How does a binder cover a greasy patch while satisfying the charges around it? That is the problem posed by this mostly helical site on the DNA protection during starvation protein from Alphaproteobacteria, where aliphatic and aromatic side chains lie beside acidic and basic ones.

Target sequence: MAVALKGLTDNARKTSISELNARLADSIALALAVKQAHWNVKGRNFIAVHELFDALHNNLRADIDIFAERVQQLDGVAVGTAEKVAQGSTLKEYPTDLTKAEDHIRALCERYRDHGEKLRAAIDATDEAGDADTVDIFTAASRSVDKDLWFMESHLE

The starting design, a 72-residue minibinder: GLTVEEMYRIMIAYMMEKMSLKMDAEYEGDYELAEELKEEMLEVIEEFREWAKENNAEDLLYWIDFYERLLQ

This is the structural model for those sequences.
Amino acid sequence: MAVALKGLTDNARKTSISELNARLADSIALALAVKQAHWNVKGRNFIAVHELFDALHNNLRADIDIFAERVQQLDGVAVGTAEKVAQGSTLKEYPTDLTKAEDHIRALCERYRDHGEKLRAAIDATDEAGDADTVDIFTAASRSVDKDLWFMESHLE
Amino acid sequence: GLTVEEMYRIMIAYMMEKMSLKMDAEYEGDYELAEELKEEMLEVIEEFREWAKENNAEDLLYWIDFYERLLQ
């Protein structure tokens, strides 16, 4: 209640809510893309990649909850309905006709790179606005996405 | 007992968690912790290997070897 909000201008609060909801929409869309890959991956080695995708999904779910909860702490409305995610996400549409593990991993990596770039932009925007706690949230998410991207890319060798 | 699918799930979850902790330790300069995590992972990898051999899980052995190489 009296914690972080007293240190924020109205502009900083509104900026953070906007950036958090934008990255929330992207994170939800990406989590669905990971589940699409999880359900549809085929091949001799699909079980290991199947479990990899589920572990990636769990990490995105953690970020989703953190973003939404920060919006609430800022007295905003977290927006994550399917219709609003479809309207608001900036990620390229995930193809629904892939089967090979390599194809899924490459498609996910492309979207993870884009998401990471957007998280870094959100860091810059919230830093300029003066919300250090939201900067910290996006920094942690950016590091998580980079580690997961590296781990996925390792499976292409 | 455990199925091969359950073992894949356990192994992947374990490796992702421990690799992430090792990367964090390296980023923070705690190389002693990073080495301890590597040694733990190598020991646990041998437990996965023993299970895989007992259950004739050739595809799992492939992934166990993959993760061992990734640790090197």

All structures and binding outcomes here are computed rather than measured. The binder meets the target through helices 1 and 3. Each variant is made from and compared with the reference, the best design so far. Residues belong to the binder unless marked as the target's.

Suppose Y8->E + M23->Q were present. Would the design be a poorer binder?

Prediction: Yes, a far poorer one. In the reference, helix 1 rests Y8 against target I47 and A48, and M23 against target K147 and W150. The variant cannot be placed reliably. Lost nonpolar contact is a plausible cause, though neither substitution is tested alone.

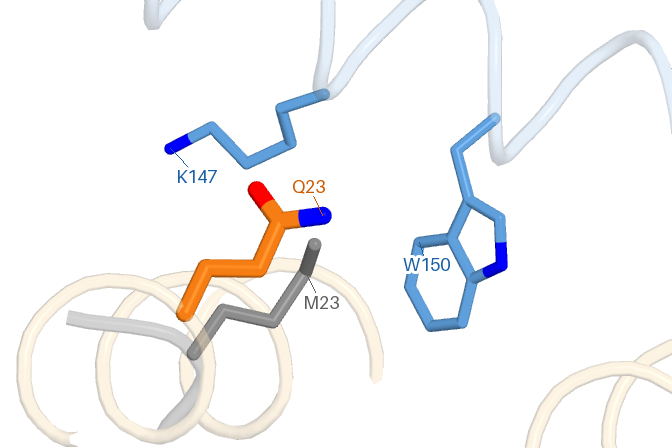
M23->Q beside target K147 and W150, with the old side chain gray, the new one orange and target residues blue. Here and below, any dashes link polar atoms that lie close in one sampled model; the description keeps to bonds found in a majority of the models.

Assuming the Y67->S variant were built, would it beat the reference?

Prediction: Probably not; it would fall short. Y67, on helix 3, lies against target F151 and H155 and hydrogen-bonds to the latter. With serine, no dependable binding arrangement emerges, suggesting that a short hydroxyl side chain cannot replace tyrosine.

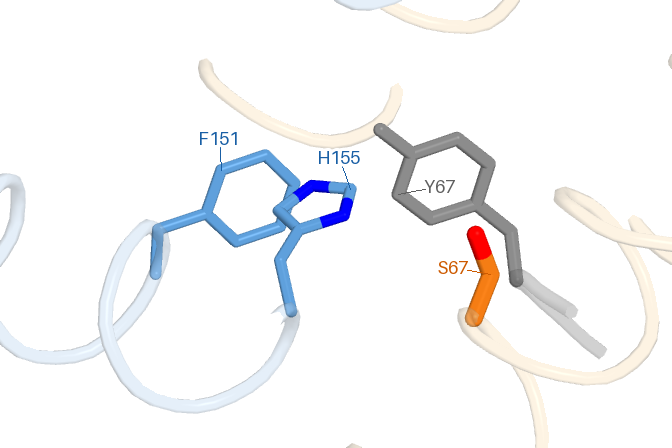
Y67->S beside target F151 and H155.

Would you expect M16->L to loosen the binder's hold?

Prediction: No, the hold is about the same. Leucine keeps this helix 1 position's contacts with target A55 and F151 and adds target L56. Either hydrophobic side chain seems to serve, and the reference retains methionine.

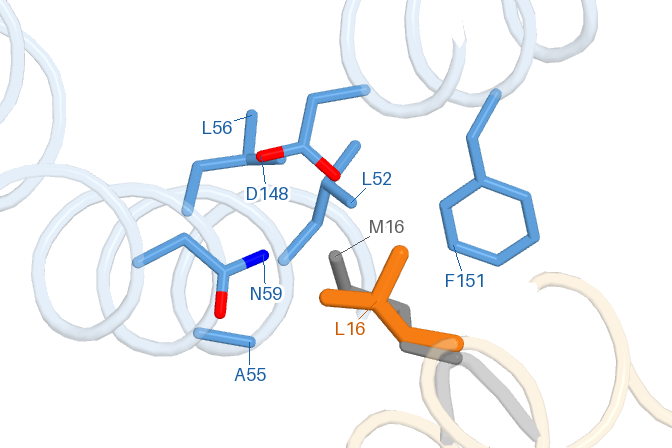
M16->L among target L52, A55, L56, N59, D148 and F151.

Is binding gained or reduced with Y67->A?

Prediction: Reduced. Alanine has neither the ring nor the hydroxyl that tyrosine presents to target F151 and H155, and the binder's placement becomes uncertain. As with serine, the side chain is probably too small.

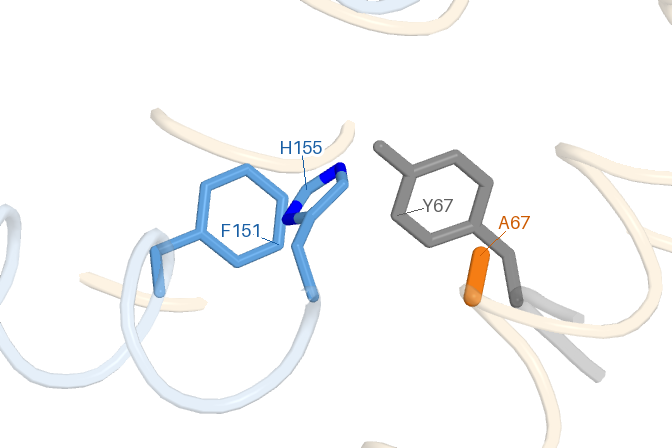
Y67->A beside target F151 and H155.

Suppose I12->W were present. Would binding be poorer?

Prediction: Yes, poorer. I12, on helix 1, nestles against target E51 and L52. The tryptophan variant yields no trustworthy complex, perhaps because its broad ring crowds this space.

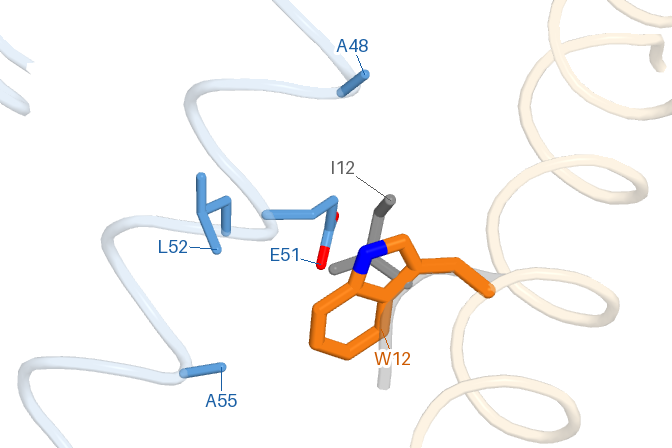
I12->W near target A48, E51, L52 and A55.

If the M15->I variant were built, would it outdo the reference?

Prediction: Most likely, yes. M15, on helix 1, has no consistent target contact, whereas isoleucine meets target F151, plausibly extending the hydrophobic interface. Elsewhere, W63 gains a hydrogen bond to the backbone of target N45, and F66 loses contact with target S154. This variant becomes the reference.

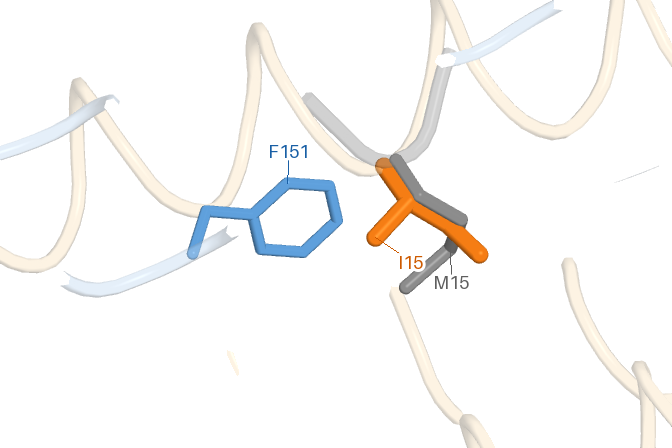
M15->I beside target F151.

Would you expect I12->M + D24->P to loosen the hold?

Prediction: Yes, greatly. In the reference, I12 touches target E51 and L52, while D24 forms salt bridges with target R143 and K147. No reliable arrangement is found for the variant. Proline removes the charge and may distort helix 1, but methionine's share is unknown.

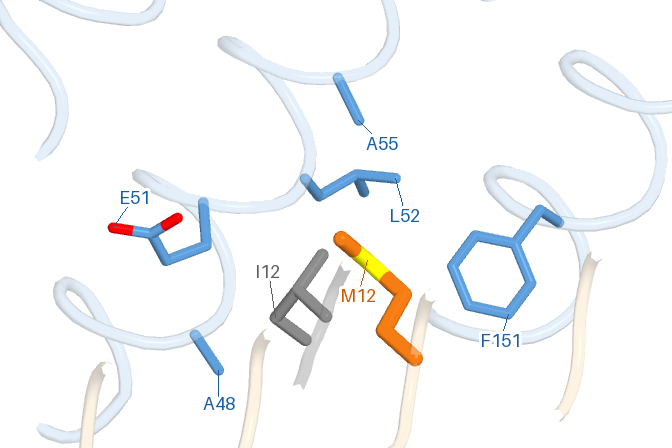
I12->M among target A48, E51, L52, A55 and F151.

Is binding gained or reduced with S20->W?

Prediction: Sharply reduced. S20, on helix 1, hydrogen-bonds to target K147. Tryptophan touches target N59, S144 and K147 without that bond. F66 regains target S154, but I12 loses target E51 and W63 loses its backbone hydrogen bond. A largely nonpolar ring may suit these polar surroundings badly.

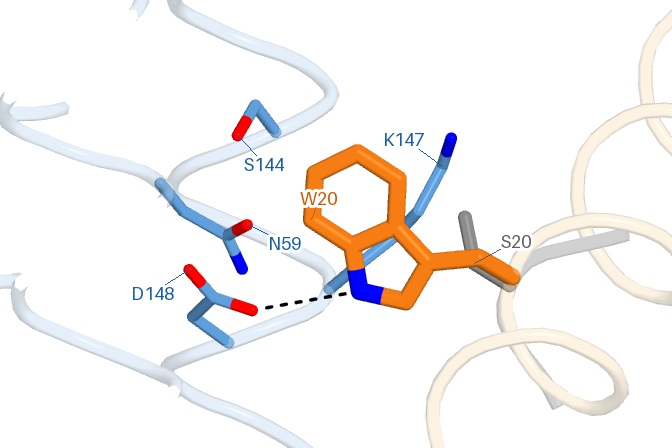
S20->W among target N59, S144, K147 and D148.

Suppose the binder carried W63->L. Would it bind more poorly?

Prediction: Yes, more poorly. W63, on helix 3, spans target N45, A48, V49 and H155 and hydrogen-bonds to the backbone of that asparagine. Leucine reaches only target A48. The lost coverage and bond probably outweigh F66's renewed contact with target S154.

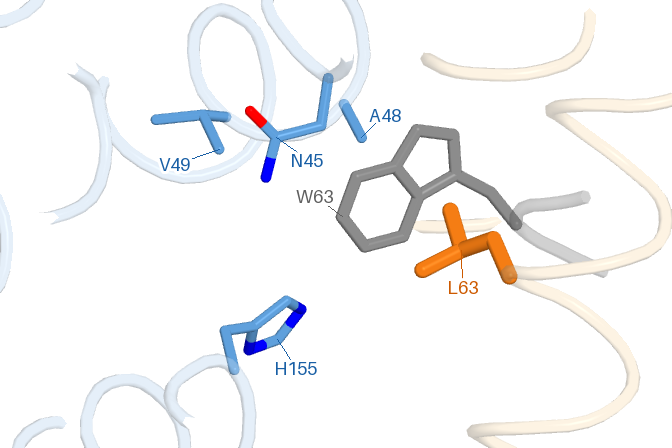
W63->L near target N45, A48, V49 and H155.

Assuming the D24->E variant were built, would it beat the reference?

Prediction: Probably not; it would fall far short. The salt bridges to target R143 and K147 persist, but I12 loses target L52, S20 stops resting against target K147, and W63 loses its backbone hydrogen bond. Accommodating the longer acid may shift the rest of the interface.

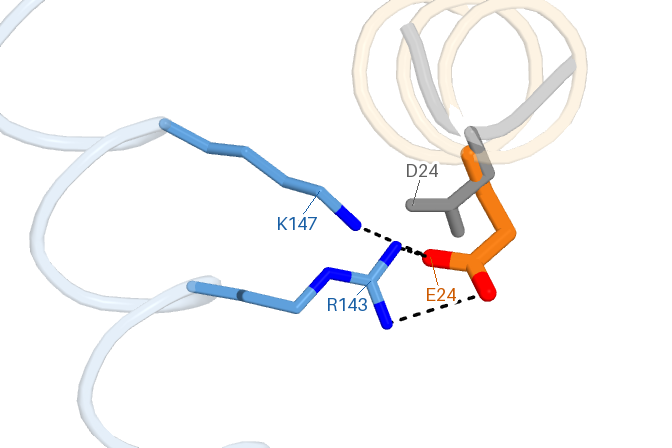
D24->E beside target R143 and K147.

Would you expect E5->R to weaken the binder's grip?

Prediction: Yes, it weakens. E5, early in helix 1, only grazes target I47 and E51. Arginine merely brushes target E51, forming no salt bridge despite its opposite charge, while L70 loses target W150. The local contacts do not readily explain the decline.

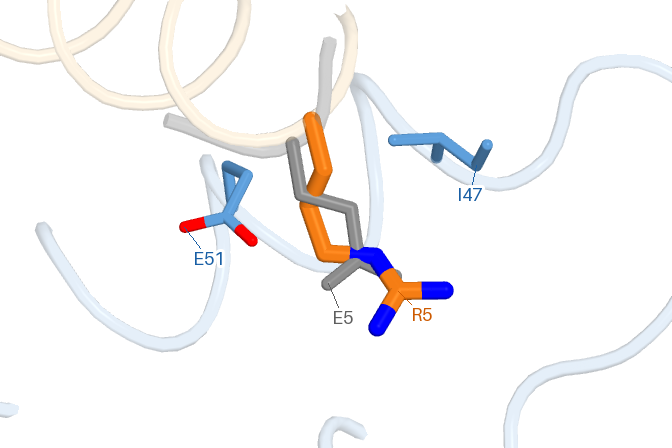
E5->R near target I47 and E51.

Does binding rise or fall with F66->P?

Prediction: It falls steeply. F66 leans on target H155, and the proline variant has no credible placement. Lacking a backbone amide hydrogen, proline probably disrupts helix 3, which also carries W63, Y67 and L70.

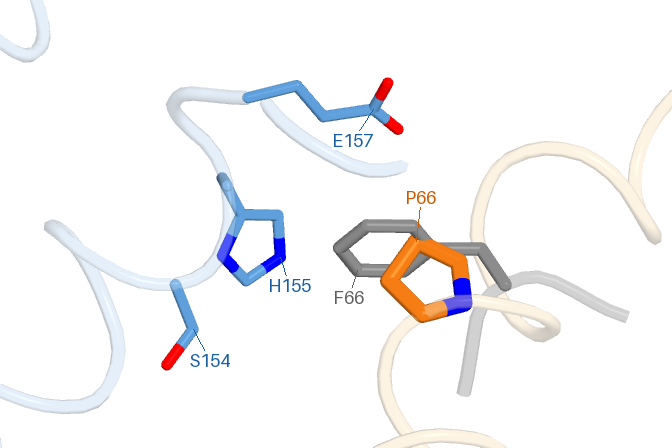
F66->P near target S154, H155 and E157, with the variant overlaid on the reference's pose.

Suppose Y8->T + S20->R were present. Would the design be a poorer binder?

Prediction: No, a better one. Threonine keeps tyrosine's contacts with target I47 and A48 and adds target E51. Arginine trades serine's hydrogen bond to target K147 for bonds to the side chain and backbone of target S144 and a salt bridge with target D148. These may offset the like charge of target K147, which it still touches. Y62 gains target N45, while L70 loses target W150. Neither substitution can be credited alone, and both enter the reference.

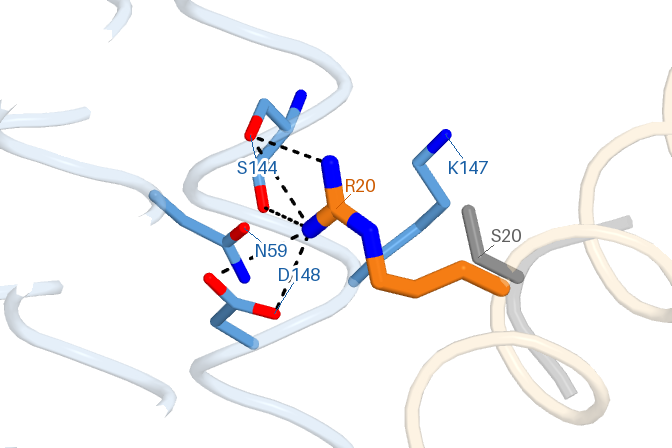
S20->R among target N59, S144, K147 and D148.

If the M16->D + D59->T variant were built, would it outdo the reference?

Prediction: Probably not; it would trail far behind. The binder docks differently. Position 16 leaves target A55, L56 and F151 and only skims target N45 and A48, while position 59, on helix 3, moves from target N45 to target K147 and W150. The cost of burying aspartate may drive this, though the substitutions are not separated.

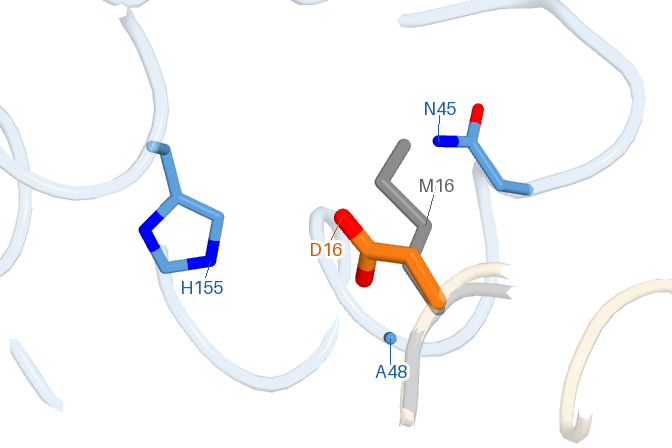
M16->D near target N45, A48 and H155, with the reference binder overlaid on the new pose.

Would you expect E5->A + F66->L to loosen the hold?

Prediction: Yes, it loosens. Alanine removes a like charge near target E51 and touches target I47, and leucine keeps target H155 while adding target E157. However, T8 loses target E51 and W63 loses its backbone hydrogen bond. Those losses may matter more, and either substitution could be responsible.

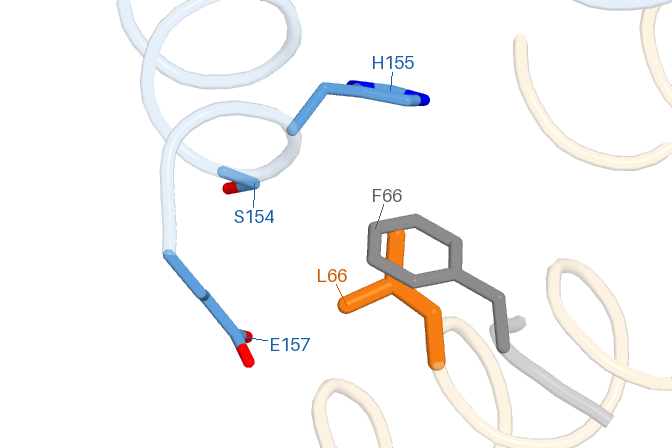
F66->L beside target S154, H155 and E157.

Is binding gained or reduced with T8->Y + M16->D?

Prediction: Greatly reduced. In the reference, T8 meets target I47, A48 and E51, and M16 meets target A55, L56 and F151. The variant's placement is unresolved. Since earlier references accommodate Y8, suspicion falls on aspartate in a hydrophobic patch, without proof.

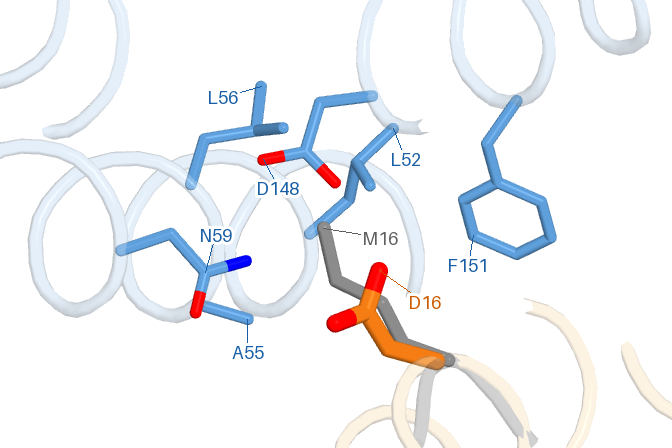
M16->D among target L52, A55, L56, N59, D148 and F151, with the variant overlaid on the reference's pose.

Suppose F66->H were present. Would binding be poorer?

Prediction: No, better. Phenylalanine's contact with target H155 gives way to a hydrogen bond with the backbone of target S154. M19 also gains target F151, and L70 regains target W150. A ring able to hydrogen-bond seems to suit this end of the target helix. The substitution is kept.

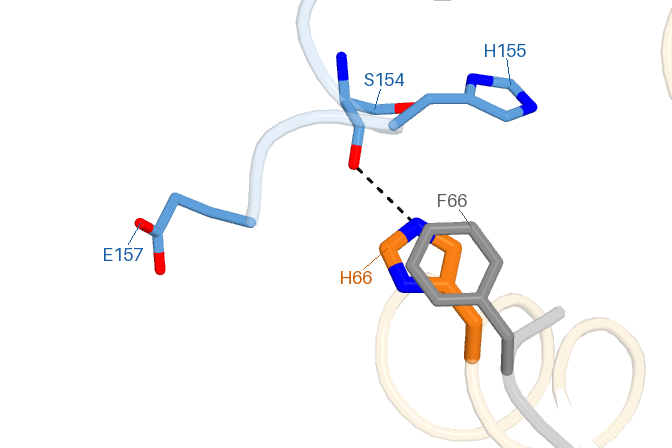
F66->H beside target S154, H155 and E157.

The best design overall carries Y8->T + M15->I + S20->R + F66->H. It is predicted to bind far better than the start, with a confidently modelled interface.

Final sequence: GLTVEEMTRIMIAYIMEKMRLKMDAEYEGDYELAEELKEEMLEVIEEFREWAKENNAEDLLYWIDHYERLLQ

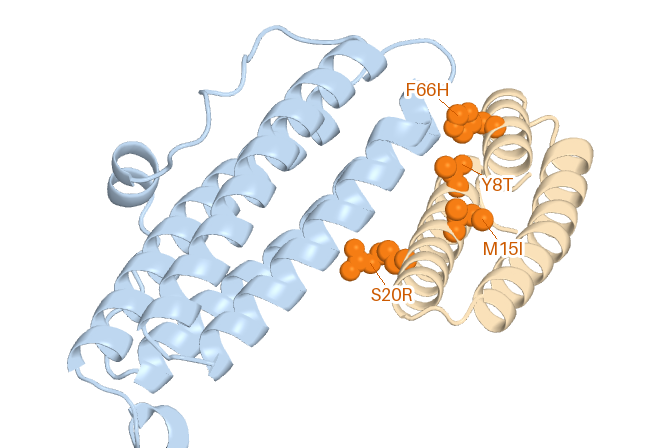
The final complex, with the target pale blue, the binder pale orange and side chains that differ from the start as orange spheres.

Against this target, the predictions favor a hydrophobic center of medium-sized side chains: I12 against target L52, I15 against target F151, and methionine or leucine at 16 against target A55, L56 and F151. On helix 3, they favor large aromatics that also hydrogen-bond, W63 to the backbone of target N45 and Y67 to target H155. M23 and L70 cover target W150.

Around that center, they favor closely matched polar partners: aspartate at 24 for target R143 and K147, histidine at 66 for the backbone of target S154, and arginine at 20 for target S144 and D148, the last tested only alongside threonine at 8. They disfavor tryptophan at 12 or 20, smaller residues at 63 or 67, arginine at 5, proline within the contacting helices and probably aspartate at 16. Even glutamate at 24, which preserves the charge and its salt bridges, is predicted to weaken binding greatly.